Student: The target is a putative transcriptional regulator from Cyanophyceae.

Target sequence: MRLTTRATYSIRALLDLAMLGQVASVRAIAERQQIPAPYLEKLLIELRQAGLVCSQRGAQGGYRLARAPRRIPISAILAAVGESLDPLPAERAGAQQEGSADGLDWVTEALWRRIAQRVEQVLEETTLEDLYFDARSWQAAQSQGGGFVV

Starting nanobody sequence: DVQLVESGGGLVQPGGSLRLSCAASGFTFSSYALSWFRQAPGKEREFIGAITSVNGRTYYAVSEKGRFTISRDNSKNTLYLQMNSLRPEDTAVYYCAANNLGDGSSLGPSLIYWGQGTLVTVSS

Predicted complex (target, then binder):
């Protein structure tokens, strides 16, 4: 189970905006985050439609967050770009498919449902604020025991 | 008027422990993420760790993991830093900071409000 390119780029773009703390153009975000600008523009449109970013017109235009980072759970980011980390998405739809006659497939499906629920809970509980401080922690480690982060 | 005041610094022997406090006023304490920084003589100010506003999760610079513990008491509007197993390299001025992470309309890329600092000296 892993994040897709769409999910990864969307999280990085939103984190970039959170760290910058102001309006940024698609080009500026794309350059900082090493994301192809046309791809990023498509993702930002989806994120805007989901209410996670606002666009701003004009020569100083671009995007900013529509909510504070503490109000943006990771699950909302994934949903905005049509992504899921469900461990068993396809096989879950046919829970009454071929399985063990003694019902042991039912037990293993219950196990995977429990895992999926736990994954969903983590994605709901983790916010962009959490990722902001994860990034700050890594930046401090990169400067050999920390450095000033403004 | 946001105000952050650190206290609890002083002289401590290597291997000792010290608890720093940061008293906050002028804002809704429970709504802010809070951080500790330090600055040793002749060095840049460095991030020690943070505690989030919503879920109270803590984040530490990797180099300081395990010796330092950050906590907050919202009923007292106070942030704490517990430091154990202190070393001479921990000698620094320690600062608390309050993060005003907003929606990009009023928020900078980093911490906005700083305390005045409290000196910790670790020496025999």
């Amino acid at each position: 189970m892993r994040l897709t390119t769409r999910a990864t780029y969307s999280i990085r773009a939103l984190l970039d905006l959170a760290m910058l703390g102001q309006v940024a153009s698609v080009r500026a975000i794309a350059e900082r985050q090493q994301i192809p600008a046309p791809y990023l523009e498509k993702l930002l449109i989806e994120l805007r439609q989901a209410g996670l970013v606002c666009s701003q017109r004009g020569a100083q235009g671009g995007y900013r967050l529509a909510r504070a980072p503490r109000r943006i759970p990771i699950s909302a980011i994934l949903a905005a770009v049509g992504e899921s980390l469900d461990p068993l998405p396809a096989e879950r739809a046919g829970a009454q498919q071929e399985g063990s006659a003694d019902g042991l497939d039912w037990v293993t499906e219950a196990l995977w449902r429990r895992i999926a629920q736990r994954v969903e809970q983590v994605l709901e509980e983790t916010t962009l604020e959490d990722l902001y401080f994860d990034a700050r922690s890594w930046q401090a480690a990169q400067s050999q025991g920390g450095g000033f982060v403004v | 008027d946001v105000q952050l005041v650190e206290s609890g610094g002083g002289l401590v022997q290597p291997g000792g422990s010290l608890r720093l406090s940061c008293a906050a006023s002028g804002f809704t304490f429970s709504s802010y993420a809070l951080s500790w920084f330090r600055q040793a003589p002749g060095k840049e100010r460095e991030f020690i760790g943070a505690i989030t506003s919503v879920n109270g999760r803590t984040y530490y610079a990797v180099s300081e993991k395990g010796r330092f513990t950050i906590s907050r008491d919202n009923s007292k509007n106070t942030l704490y830093l517990q430091m154990n197993s202190l070393r001479p390299e921990d000698t620094a001025v320690y600062y608390c900071a309050a993060n005003n992470l907003g929606d990009g309309s009023s928020l900078g890329p980093s911490l906005i409000y700083w305390g005045q600092g409290t000196l910790v000296t670790v020496s025999s």

Tutor: However plausible, the structures and binding effects described here are predictions, not measurements.

Student: What does arginine in place of Pro109 do in the binder's CDR3 loop?

Tutor: Predicted affinity decreases. Proline only grazes target Leu20 and Gly21, and the new design has no reliable pose, so the cause is unclear. The starting nanobody remains the running best.

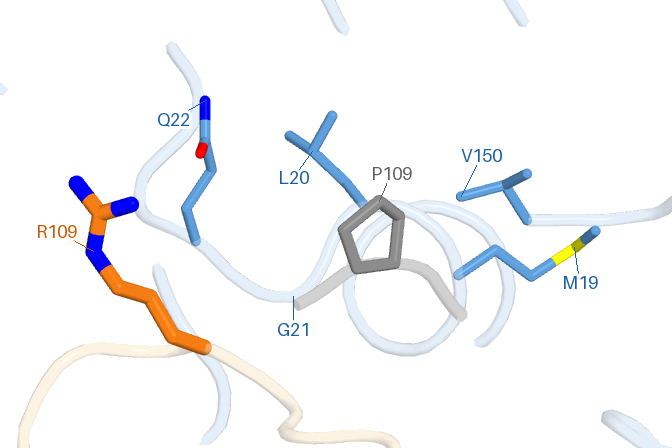
Arginine (orange) in place of Pro109 (gray), overlaid on the earlier pose near target Leu20 and Gly21 (blue). Each close-up shows one of several predicted models, with close polar atoms joined by dashes; a bond that most other predictions lack is treated as absent in the text.

Student: And histidine in place of Ala33 in CDR1, with glutamate in place of Ser110 in CDR3?

Tutor: That design scores far below the start. Ala33 rests against target Phe133, while Ser110 has no lasting contact. Histidine may crowd the ring, but the pose is uncertain and either swap could be responsible.

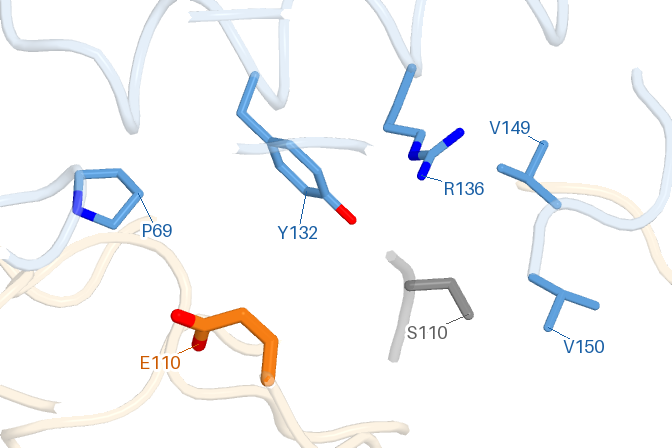
Glutamate in place of Ser110, overlaid on the earlier pose near target Tyr132 and Arg136.

Student: What about lysine in place of Arg57 in CDR2, with phenylalanine in place of Pro109?

Tutor: The pair is expected to reduce affinity. Arg57 hydrogen-bonds to target Thr126 and forms a salt bridge with Asp130. Lysine keeps the charge, but without a dependable pose we cannot tell whether those contacts survive.

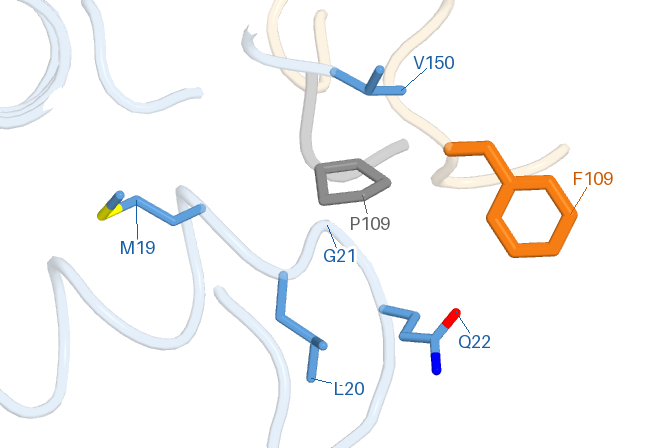
Phenylalanine in place of Pro109, overlaid on the earlier pose near target Leu20 and Gly21.

Student: Proline in place of Tyr59, serine in place of Gly104 and glycine in place of Ser110?

Tutor: Predicted affinity decreases. Tyr59, in CDR2, hydrogen-bonds to target Asp130 and lies against Phe133 and Asp134, whereas the other two positions hardly touch the target. Losing tyrosine's ring and hydroxyl is a plausible cause, though no clear pose emerges.

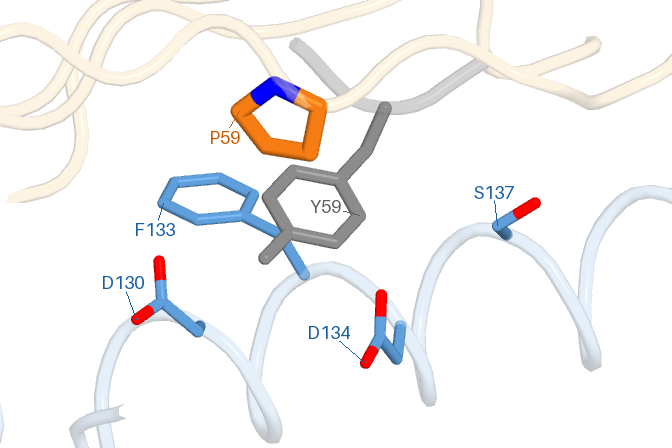
Proline in place of Tyr59, beside target Asp130, Phe133 and Asp134.

Student: How about arginine in place of Tyr59, lysine in place of Gly104 and leucine in place of Pro109?

Tutor: This also scores below the start. Arginine might seem suited to the target's nearby aspartates, but may not reproduce tyrosine's aromatic packing. With three swaps and an unresolved pose, that remains a guess.

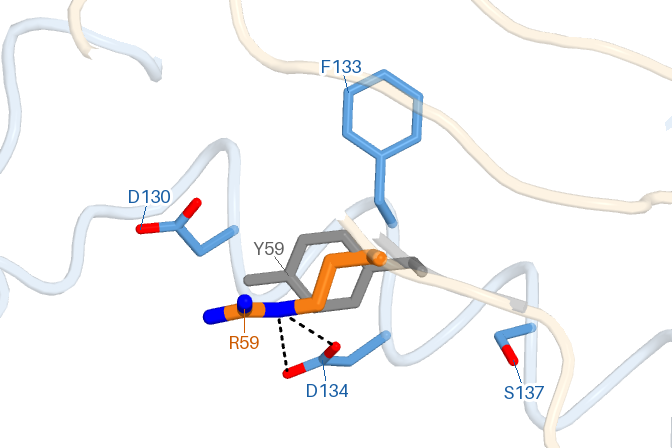
Arginine in place of Tyr59, beside target Asp130, Phe133 and Asp134.

Student: What happens with glutamate in place of Gly108 in CDR3?

Tutor: Predicted affinity increases, making this the running best. Glycine only brushes target Gly21, while glutamate forms salt bridges with target Arg70 and Arg71. Matching that positive patch probably explains the gain. Binder Asp103 also settles against target Leu65.

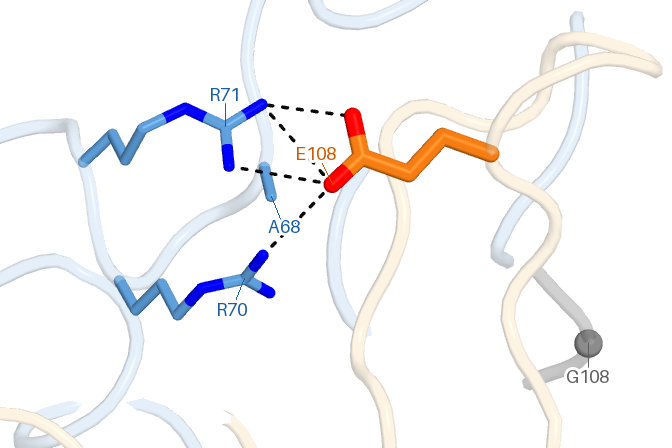
Glutamate in place of Gly108 near target Arg70 and Arg71, with the old binder overlaid on the new pose.

Student: And tryptophan in place of Val54 in CDR2?

Tutor: It is expected to reduce affinity sharply. Valine sits against target Arg70. The new design cannot be placed reliably, but the much larger indole ring may simply not fit.

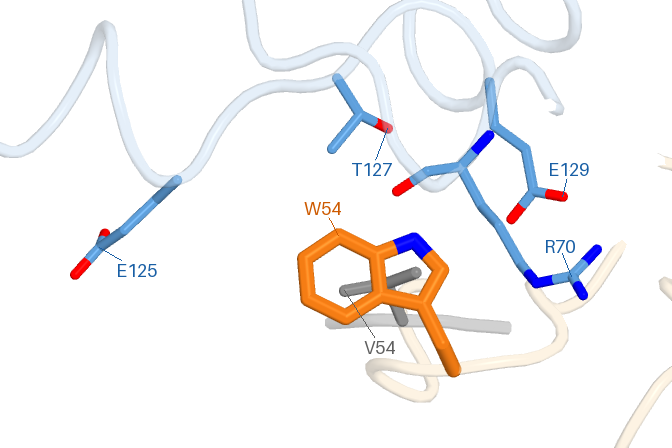
Tryptophan in place of Val54, near target Arg70, Glu125 and Glu129.

Student: Leucine in place of Ala50, tryptophan in place of Ser53 and methionine in place of Asp103?

Tutor: The design scores far below the running best. In CDR2, Ala50 touches target Phe133 and Ser53 hydrogen-bonds to target Glu129; in CDR3, Asp103 pairs with target Arg64. Larger, greasier side chains could disturb any of these, and no trustworthy pose shows which.

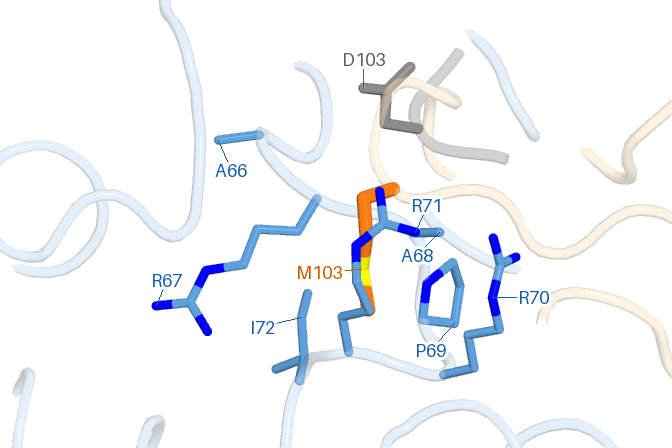
Methionine in place of Asp103, overlaid on the earlier pose near target Ala66 and Arg67.

Student: What about glutamine in place of Ser31, histidine in place of Thr52 and serine in place of Arg57?

Tutor: Predicted affinity decreases greatly. Ser31, in CDR1, skims target Arg70, while Thr52, in CDR2, nestles against target Glu129 and Asp130. Histidine may crowd them, and serine cannot keep arginine's salt bridge, but the pose is too uncertain to assign blame.

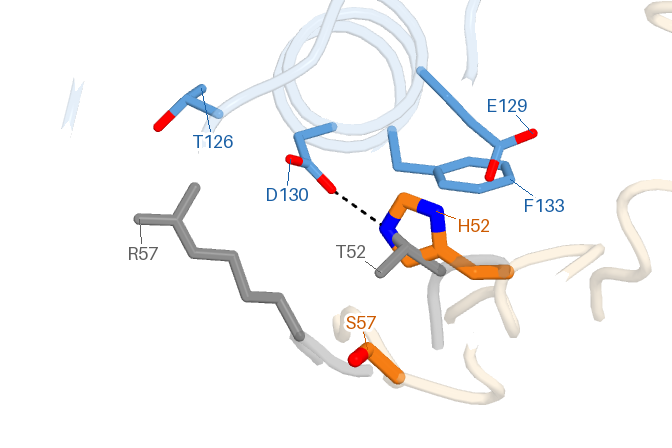
Histidine in place of Thr52 and serine in place of Arg57, near target Glu129 and Asp130.

Student: And aspartate in place of Ser31, asparagine in place of Arg57 and serine in place of Asp103?

Tutor: Predicted affinity increases greatly, and all three swaps join the running best. Asp31 still only skims target Arg70. Asn57 hydrogen-bonds to target Asp130, replacing arginine's salt bridge and its bond to Thr126. Ser103 gives up the bridge to target Arg64, stays against Leu65 and Arg67, and gains a backbone-to-backbone hydrogen bond with Leu65.

Elsewhere, binder Ala33 and Phe47 gain packing with target Glu129 and Phe133 respectively, while Glu108 loses its bridge to target Arg70. A closer fit may outweigh the lost charge pairs, though no single swap can take the credit.

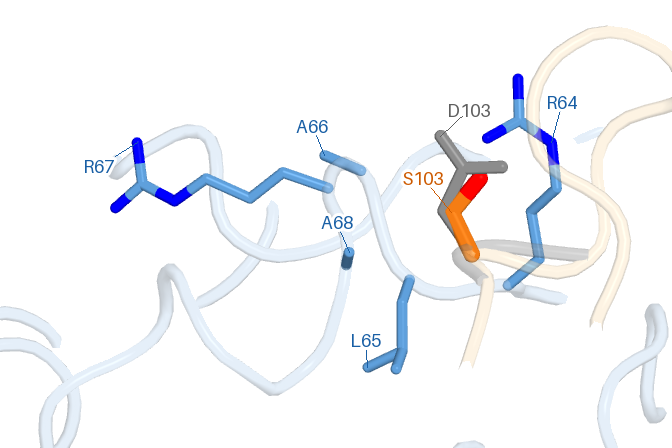
Serine in place of Asp103, beside target Arg64, Leu65 and Arg67.

Student: What does phenylalanine in place of Leu101 do in CDR3?

Tutor: It scores far below the running best. Leucine fits against target Pro69, Glu129 and Tyr132. The ring keeps these and adds Phe133, but binder Asn99 loses its contact with that residue, and binder Ser103 loses its hold on target Leu65. The extra bulk seems to displace its neighbours, despite a new backbone bond between binder Ser110 and target Gly21.

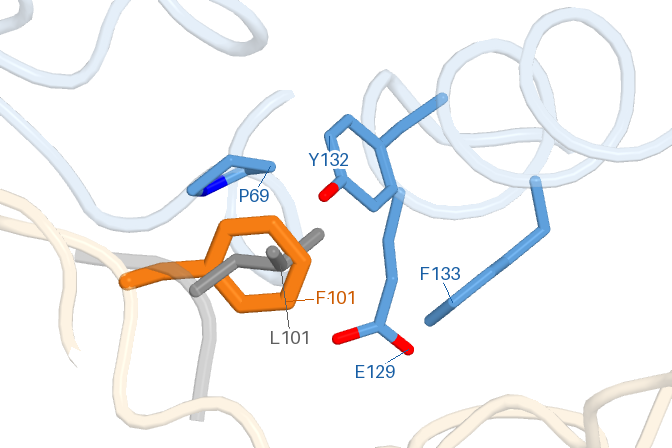
Phenylalanine in place of Leu101, among target Pro69, Glu129, Tyr132 and Phe133.

Student: Glutamate in place of Ile112, also in CDR3?

Tutor: Predicted affinity is essentially unchanged, so the running best stays. Neither side chain makes steady contact with the target, and gains and losses elsewhere appear to cancel.

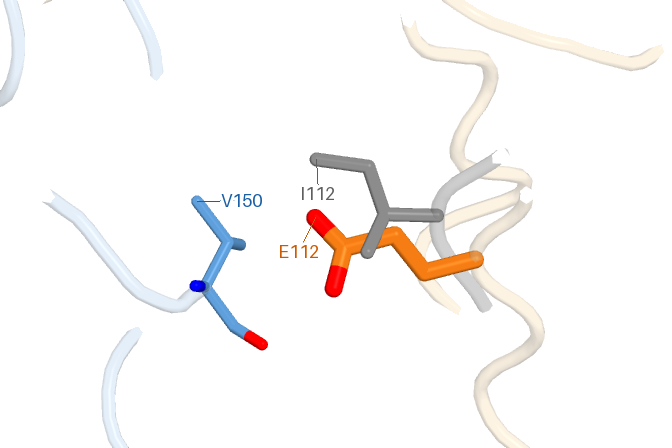
Glutamate in place of Ile112, with target Val150.

Student: How does tyrosine in place of Ala33 fare?

Tutor: It is expected to reduce affinity substantially. Alanine touches target Glu129 and Phe133. Tyrosine keeps Phe133, reaches target Phe148 and hydrogen-bonds to Ser137, but the pose shifts, and binder Phe47 and Ala50 both come off Phe133. Together with the histidine design, this suggests position 33 needs to stay small.

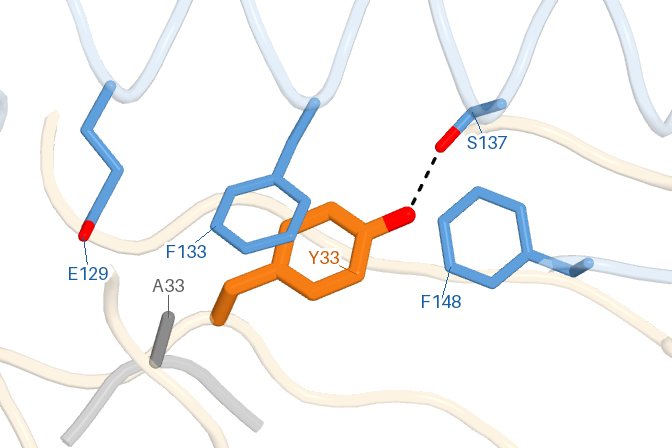
Tyrosine in place of Ala33, near target Phe133, Ser137 and Phe148.

Student: And aspartate in place of Asn100 in CDR3?

Tutor: Predicted affinity decreases. A glancing contact with target Arg70 becomes a salt bridge, but binder Ser103 loses its backbone bond to target Leu65, and binder Phe47 leaves target Phe133. Those losses may cost more than the bridge provides.

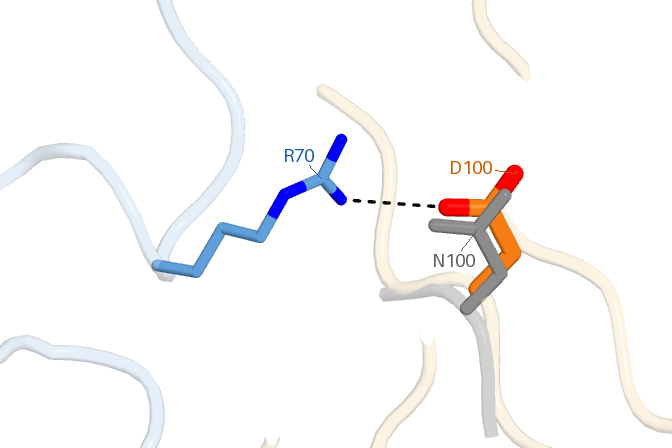
Aspartate in place of Asn100, beside target Arg70.

Student: What about phenylalanine in place of Asn99 in CDR3, with glutamate in place of Ile112?

Tutor: The pair is expected to enhance affinity, and both enter the running best. Phe99 lies against target Phe133, as asparagine does, and Glu112 still has no stable contact. Since glutamate alone makes little difference, phenylalanine probably drives the gain, perhaps through better packing between aromatic rings.

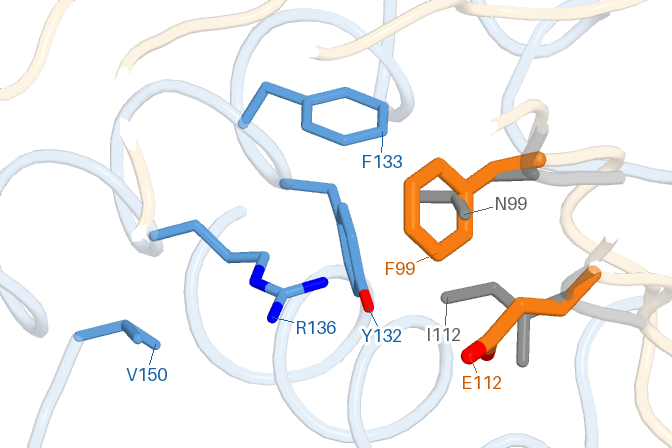
Phenylalanine in place of Asn99 and glutamate in place of Ile112, with target Tyr132, Phe133 and Val150.

Student: Arginine in place of Asn57, asparagine in place of Phe99 and glycine in place of Ser105?

Tutor: That design scores below the running best. Arg57 regains its bonds to target Thr126 and Asp130, but Asn99 makes no lasting contact, and Gly105 only brushes target Arg64, where serine packs. Binder Phe47 also leaves target Phe133. Lost packing may outweigh the restored salt bridge, though the swaps are not separated.

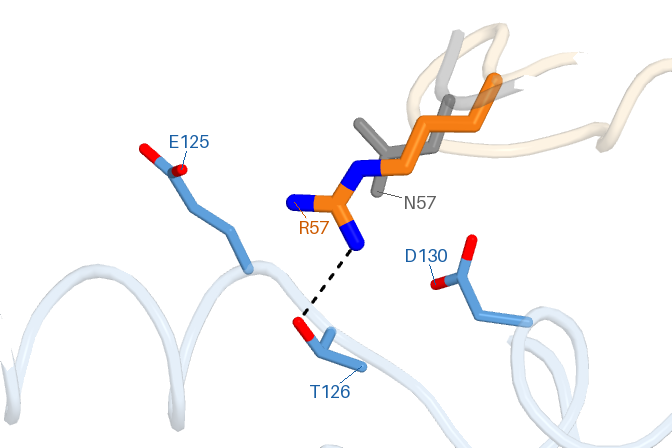
Arginine in place of Asn57, near target Thr126 and Asp130.

Student: Which design is best overall?

Tutor: The one carrying Asp31, Asn57, Phe99, Ser103, Glu108 and Glu112. It scores far above the start, and its interface is confidently predicted.

Its sequence: DVQLVESGGGLVQPGGSLRLSCAASGFTFSDYALSWFRQAPGKEREFIGAITSVNGNTYYAVSEKGRFTISRDNSKNTLYLQMNSLRPEDTAVYYCAAFNLGSGSSLEPSLEYWGQGTLVTVSS

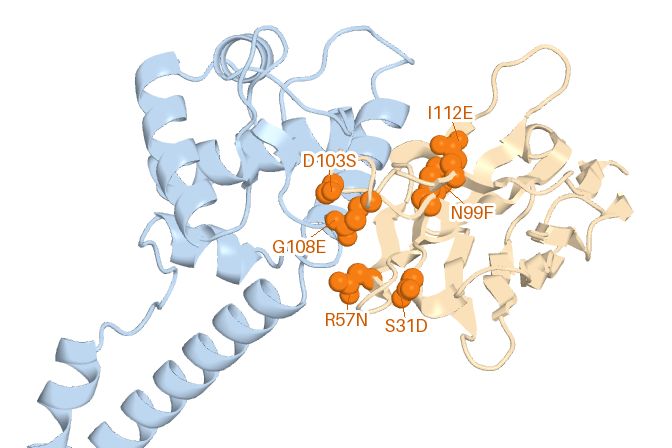
The final complex, with the target pale blue, the binder pale orange and the changed side chains as orange spheres.

Student: So what does this target want from a binder?

Tutor: The predictions favor surrounding the target's helical Phe133 with aromatic side chains at binder positions 47, 59 and 99, and small ones at 33 and 50. They favor neutral hydrogen-bonding residues along the acidic surface: binder Ser53 for target Glu129, Asn55 for the backbone of target Glu125, and Asn57 and Tyr59 for target Asp130.

In CDR3, they favor leucine at 101 against target Pro69 and Tyr132, serine at 103 with its backbone bonded to target Leu65, and glutamate at 108 facing target Arg71. They disfavor extra bulk at binder positions 33, 54 and 101, arginine at 109, and new contacts gained at the expense of the fit around target Phe133 and Leu65.